User: The target is a bacterial DinB-like domain-containing protein.

Target sequence: MKRPETGEFAEYYAKYIAKVPGTDVLSILESERLQMSRLFTGRSERDGNFRYAPGKWTIKEVLGHISDTERIFTYRTLRIARCDQTPLASFEQDDFVNNGGFAARALADLAEEFNAVRGASVALFRSFNDAAWSRRGVASQKEVTVRALGFITAGHQIHHRMVLEEQYFPAIPRA

Starting minibinder: MSEERRKLVRRIVETEMYLEDLEREIRQALRKEDLDEEARADAESTIEFLDFWINFLDRTIFRLQGEAQ

This is the structural model for those sequences.
């Protein structure tokens, strides 16, 4: 599989695609599934409520956002790969987080949800043949290919893993 | 979207990526360098300004493209 080219995605998503090394997006998604699992192993429920600065999401909210966004992106891949030309709706990530109820959920539960969501994403993507990966649709009023959505899915989650590792977890006060 | 607007959006996206990398580099320096108190405070303020401008550039991109996510 090749990397998505100009015209396969809205320019905003170039920053997520850039975070994906190489072209083997399935291998990346599986490796990232393990890295995310390791990142949350042994983390306390209290860690889940940490935010590194006023106005920033908590760790729980970041994790819930990753799962919500992956569901939206892979829903788009499903419909486009099935040759459904229906223009697909945008979503407002802040509204999803504000209404997600993530603070009331256990950190371990949110991590388990991500692992399940990623498992479903990988199963779907593994089923795609070359023609499916090249299919084009419209999401959020912009053209996008299934291939681009696959890279965007991986890159978006990698971005947030890096933020968690570099900005959130190192800043948690020691017990 | 016109070709000129597309080029502008691409330039803004690339600038945002550069600013994100710079912010990350400054955070790494704060963890690794023996900075005096004044230099440390300045670096922390720079991170806050970079974060503000990165978010502002996101909004500008969406307005120029005419989309939500």
């Amino acid at each position: 599989m090749k990397r998505p080219e100009t015209g396969e995605f809205a320019e905003y998503y170039a920053k997520y695609i850039a975070k994906v090394p190489g072209t083997d997006v399935l291998s990346i998604l599986e490796s990232e599934r393990l890295q995310m699992s390791r990142l949350f192993t042994g983390r306390s429920e209290r860690d889940g409520n940490f935010r590194y600065a006023p106005g920033k999401w908590t760790i729980k909210e970041v994790l819930g956002h990753i799962s919500d966004t992956e569901r939206i992106f892979t829903y788009r891949t499903l419909r486009i790969a099935r040759c459904d030309q229906t223009p697909l709706a945008s979503f407002e990530q802040d509204d999803f987080v504000n209404n997600g109820g993530f603070a009331a959920r256990a950190l371990a539960d949110l991590a388990e949800e991500f692992n399940a969501v990623r498992g479903a994403s990988v199963a779907l993507f593994r089923s795609f043949n070359d023609a499916a990966w090249s299919r084009r649709g419209v999401a959020s009023q912009k053209e996008v290919t299934v291939r681009a959505l696959g890279f965007i899915t991986a890159g978006h989650q990698i971005h947030h893993r890096m933020v968690l590792e570099e900005q959130y977890f190192p800043a948690i006060p020691r017990a | 979207m016109s070709e000129e607007r597309r080029k502008l959006v691409r330039r803004i996206v690339e600038t945002e990526m550069y600013l994100e990398d710079l912010e990350r580099e400054i955070r790494q320096a704060l963890r690794k360098e023996d900075l005096d108190e004044e230099a440390r405070a300045d670096a922390e303020s720079t991170i806050e300004f970079l974060d503000f401008w990165i978010n502002f550039l996101d909004r500008t991109i969406f307005r120029l493209q005419g989309e939500a996510q």

Every structure and binding outcome here comes from prediction, not measurement. What does V13K/E20D/I61V do to the binder?

Expert: V13K/E20D/I61V gives a large predicted loss. Originally, binder V13 grazes target E11, Y12, A14 and K15, binder E20 pairs with target K19, and binder I61 rests against target Y12. The new design cannot be placed reliably, so its contacts offer no explanation. The starting design remains the current lead.

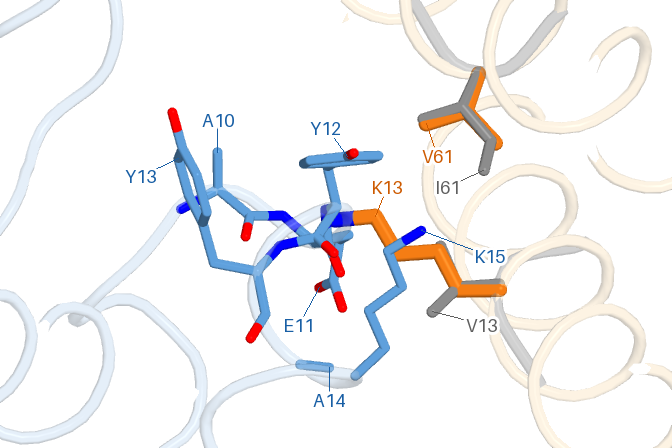
V13K/I61V overlaid on the earlier pose near target E11, Y12 and K15, with old side chains gray, new ones orange and target residues blue. Dashes in these pictures mark polar contacts in a single prediction; the discussion ignores those that don't recur across predictions.

User: What about D51E/E67M?

Expert: With D51E/E67M, the modelled interaction gets much stronger. On the binder's second helix, the longer E51 keeps the salt bridge to target K56 and adds hydrogen bonds to target Y52 and Q167. In the binder's tail, M67 retains contact with target K142 and also reaches A10 and Y13. Extra reach and nonpolar contact may both contribute. This design becomes the current lead.

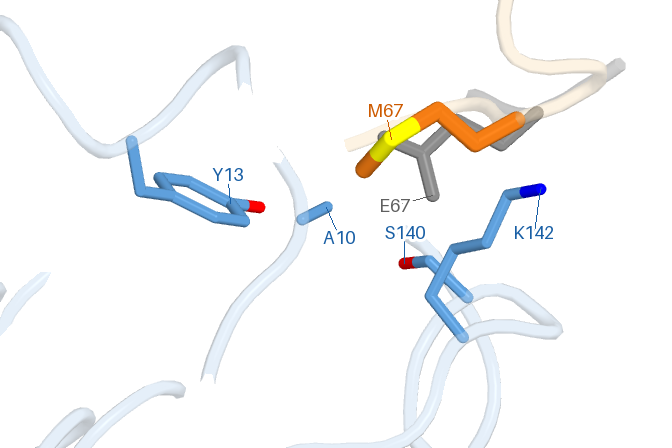
E67M beside target A10, Y13, S140 and K142.

User: How does E23R/R31Y fare?

Expert: E23R/R31Y is predicted to be harmful. On the binder's first helix, position 23 still hydrogen-bonds to target Q167. However, binder Y31 gives up arginine's salt bridge and backbone hydrogen bond to target E166 and only brushes P170, which may explain the loss.

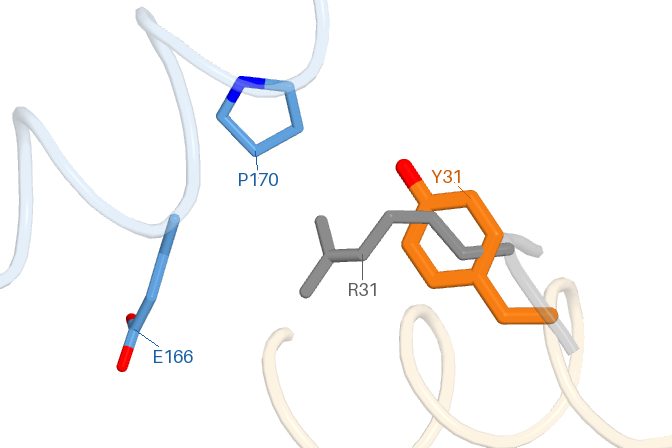
R31Y near target E166 and P170.

User: And R24Y/A68V?

Expert: R24Y/A68V makes the modelled interaction much weaker. Binder Y24 touches target E166 but loses M162, while binder V68 lacks alanine's backbone hydrogen bond to target S140. Binder R31 also loses its salt bridge to target E166. Both ends of the interface change, so neither swap takes the blame alone.

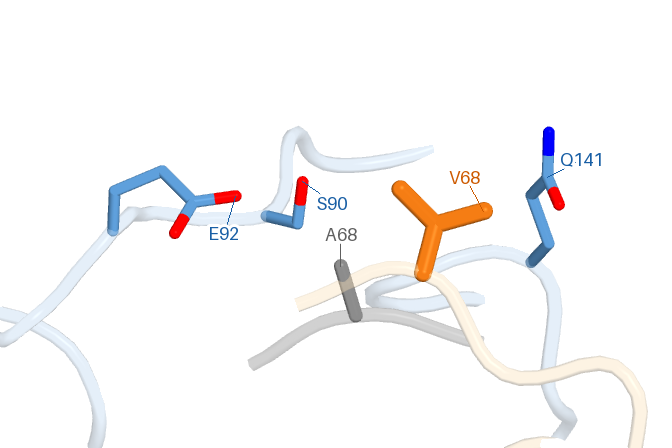
A68V near target S90, E92 and Q141.

User: What happens with R6K/E16N/R31N?

Expert: A large predicted loss follows R6K/E16N/R31N. These first-helix positions previously meet target E11, K15 and E166, respectively, and none now holds a steady contact. The short, neutral asparagines probably cannot replace the salt bridges to the latter two.

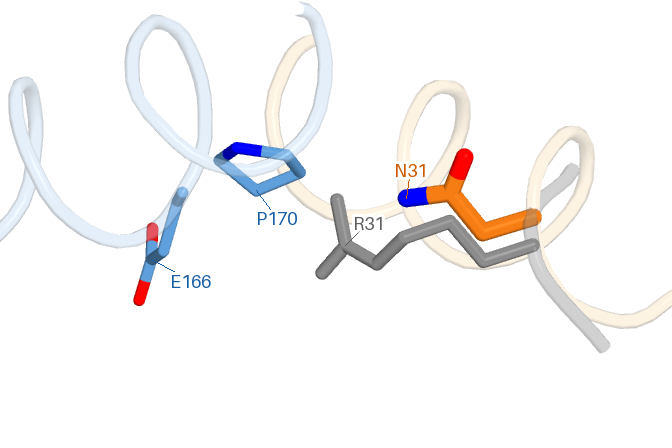
R31N with target E166 and P170.

User: What does Q65E do?

Expert: Q65E is predicted to be helpful. At the end of the binder's second helix, E65 keeps glutamine's hydrogen bonds to the backbone of target E11 and Y12 and adds contact with A10. A target helix begins there, and its exposed backbone NH groups plausibly favor a negative charge. The swap joins the current lead.

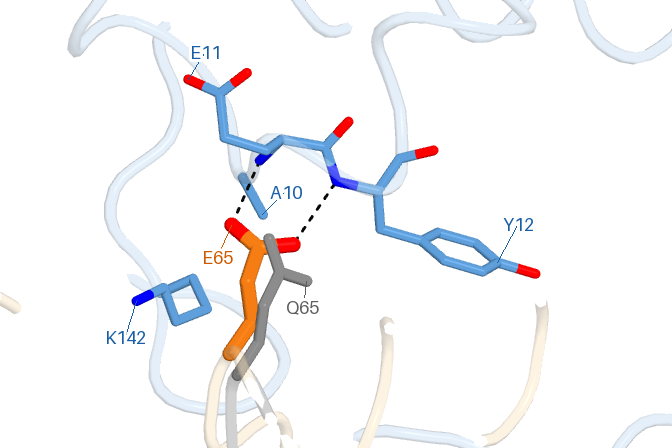
Q65E among target A10, E11, Y12 and K142.

User: What about E23R/R31Y on this lead?

Expert: E23R/R31Y weakens the modelled interaction here too. Binder R23 preserves the hydrogen bond to target Q167, but binder Y31 merely skims target E166 and P170, losing arginine's bonds. Binder E51 also lets go of target Y52.

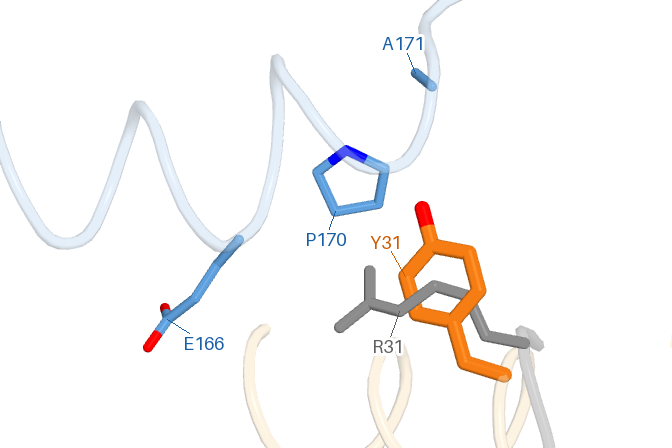
R31Y beside target E166, P170 and A171.

User: And E65K?

Expert: E65K brings a large predicted loss. No reliable pose emerges, but a positive charge would plausibly suit the backbone of target E11 and Y12 poorly. Unlike glutamate or glutamine, lysine's side chain cannot accept their hydrogen bonds.

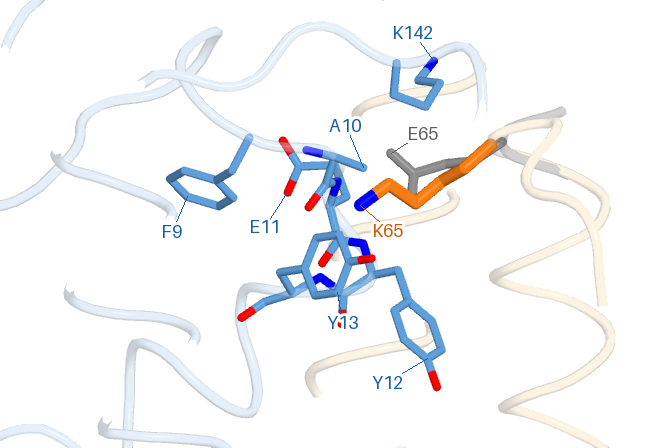
E65K overlaid on the earlier pose near target A10, E11, Y12 and K142.

User: How does R27F/R31Y/F62M compare?

Expert: R27F/R31Y/F62M yields a predicted gain. Binder F27 touches target Y52 as well as arginine's old partner, Q167. Binder Y31 trades target E166 for a hydrogen bond to the Q167 backbone and lies against P170 and A171. Binder M62 keeps phenylalanine's contact with target Y12. The binder's tyrosine may settle better beside F27, or without R23, though no design isolates this. All three swaps enter the current lead.

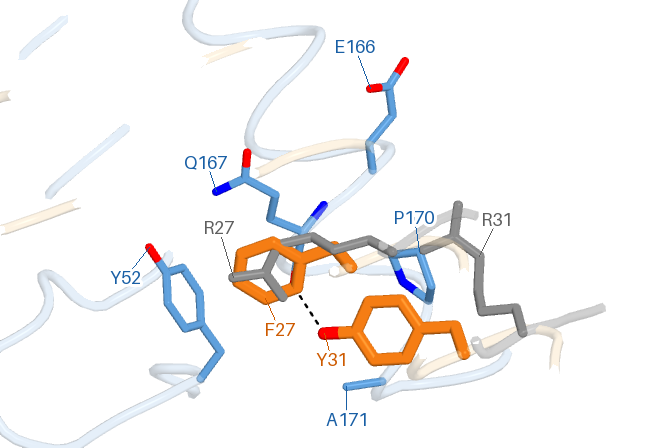
R27F/R31Y with target Y52, Q167, P170 and A171.

User: What comes of R6Y/F27H/M67Q?

Expert: The modelled interaction gets weaker with R6Y/F27H/M67Q. Binder Y6 touches target T6 and E11 but forfeits the E11 salt bridge, while binder H27 keeps the same partners. Binder Q67 retains only target K142, losing Y12, Y13 and S140. A polar amide may suit that aromatic patch less than methionine does.

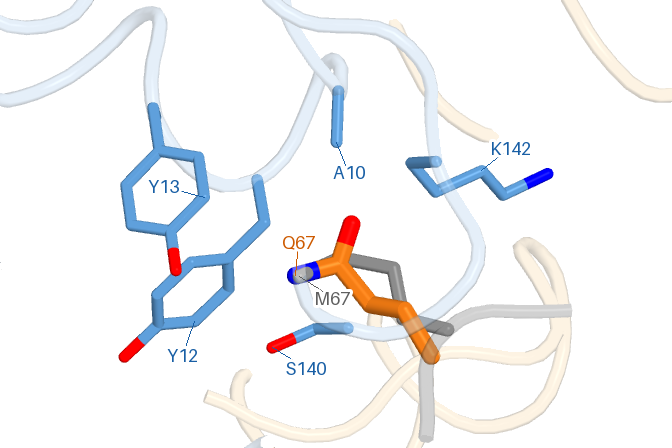
M67Q near target Y12, Y13, S140 and K142.

User: And R24I/R59Y?

Expert: R24I/R59Y is predicted to be harmless, without improving on the current lead. Binder I24 replaces the salt bridge to target E166 with simple contact, but also removes a positive charge near target K19, so the effects may cancel. Binder position 59 goes from grazing target E92 to having no steady partner.

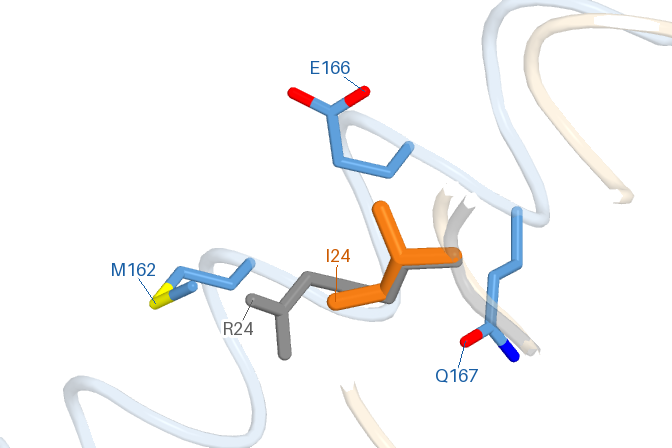
R24I beside target M162, E166 and Q167.

User: What does M17W do?

Expert: M17W produces a predicted loss. On the binder's first helix, methionine touches target K15, whereas tryptophan spreads across A14, K15 and A18. Binder D58 loses its hydrogen bond to target Y12, but that also happens with R24I/R59Y. The contacts leave the result unexplained, though the ring may be too bulky.

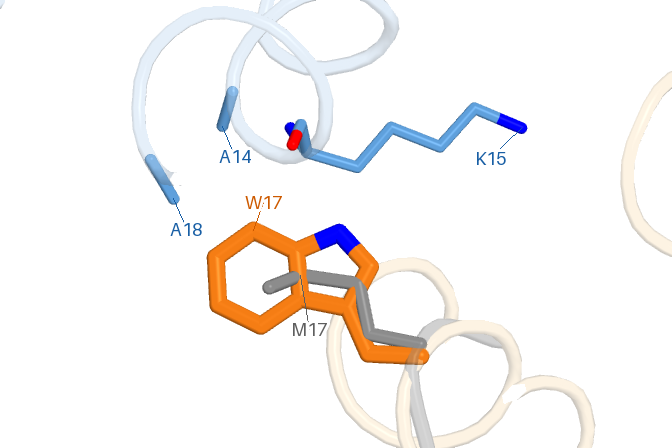
M17W against target A14, K15 and A18.

User: How about R24H/R59A/A68I?

Expert: R24H/R59A/A68I leaves the modelled interaction about the same. Binder H24 exchanges a salt bridge for hydrogen bonds to target E166 and Q167, and binder A59 has no steady contact. Binder I68 preserves the backbone bond to target S140, which may matter more than its side chain. The current lead stands.

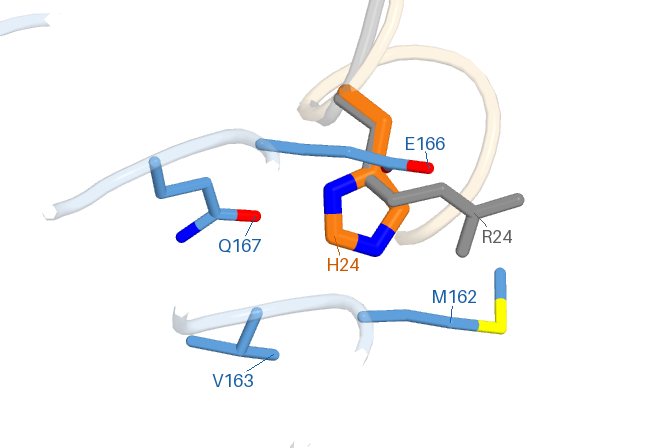
R24H among target M162, V163, E166 and Q167.

User: What happens with E51D/E65Q/M67E?

Expert: E51D/E65Q/M67E is predicted to be very harmful. Binder D51 still bonds to target Y52 and K56, and binder Q65 to the backbone of target E11 and Y12. Binder E67, however, loses all of methionine's contacts, including target Y12 and Y13. That loss and the missing charge at binder position 65 probably both contribute.

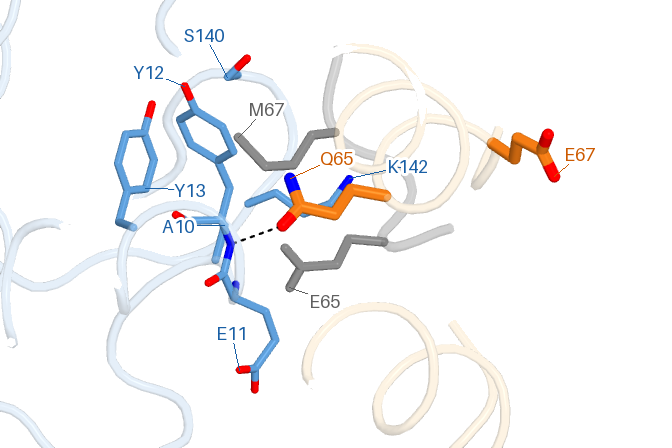
E65Q/M67E near target E11, Y12, Y13 and K142.

User: And R10Q?

Expert: R10Q makes little predicted difference and is not kept. On the binder's first helix, glutamine replaces the salt bridge to target E11 with a hydrogen bond, suggesting that this charge is dispensable.

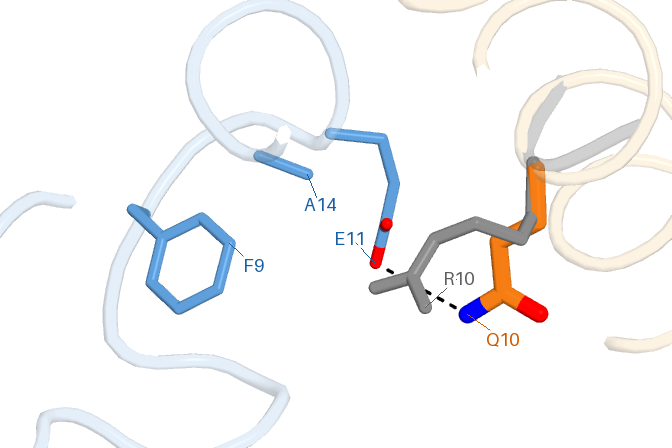
R10Q beside target F9, E11 and A14.

User: How does R10K/E51D/D58A fare?

Expert: R10K/E51D/D58A is predicted to be harmless, and the current lead stays. Binder K10 touches target E11 without a salt bridge, while binder D51 keeps target K56 but loses Y52. Binder A58 gives up bonds to target Y12 and K15. Apparently, not every polar contact contributes much.

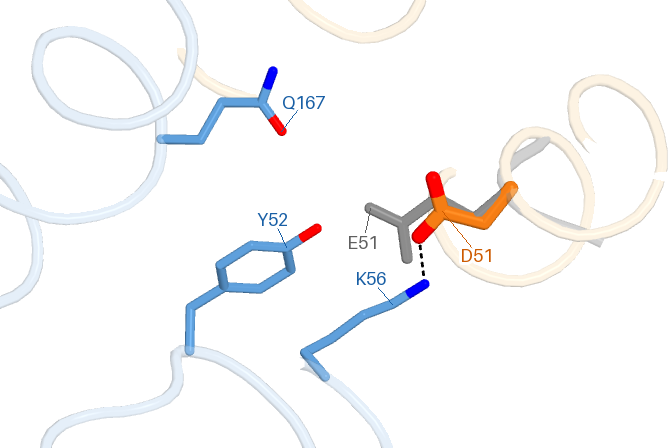
E51D with target Y52, K56 and Q167.

User: What about R10L/E16D/E51K?

Expert: R10L/E16D/E51K makes the modelled interaction much weaker. Binder L10 touches target E11 without pairing charges, and the shorter binder D16 hardly reaches target K15. Binder K51 still hydrogen-bonds to target Y52 but puts a positive charge beside K56. Repulsion there is a plausible contributor, alongside the lost salt bridges.

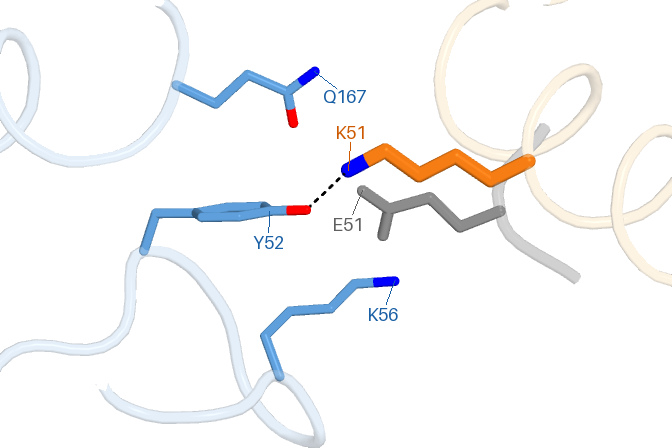
E51K near target Y52, K56 and Q167.

User: Which design comes out best, and what does this target want?

Expert: The best design carries R27F/R31Y/D51E/F62M/Q65E/E67M, a large predicted gain over the start, with a confidently modelled interface.

Its sequence is: MSEERRKLVRRIVETEMYLEDLEREIFQALYKEDLDEEARADAESTIEFLEFWINFLDRTIMRLEGMAQ

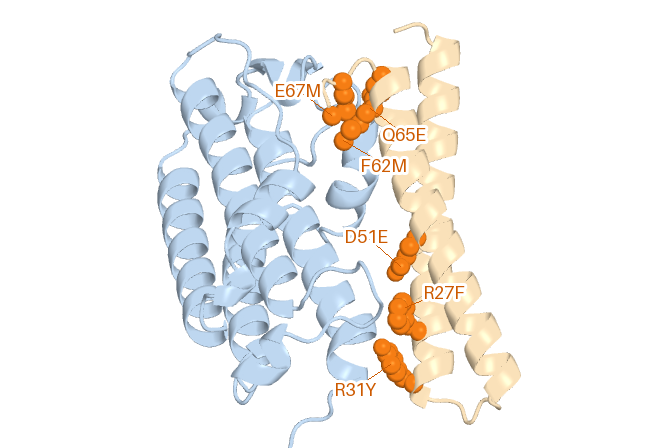
The whole final complex, with the target pale blue, the binder pale orange and side chains that differ from the start as orange spheres.

The predictions favor glutamate at binder position 65, facing the backbone of target E11 and Y12, and this is the only gain traced to a single swap. Combined swaps support binder M67 against target Y12 and Y13, an acidic residue at binder position 51 beside target K56, and the binder's aromatic F27 and Y31 together along target Y52, Q167 and P170. They also suggest keeping binder E16 paired with target K15.

Binder positions 10, 58 and 59 appear tolerant, while 24 and 68 give mixed results. On the binder, the predictions disfavor lysine at 65 and tryptophan at 17 and, less certainly, lysine at 51 and polar side chains at 67.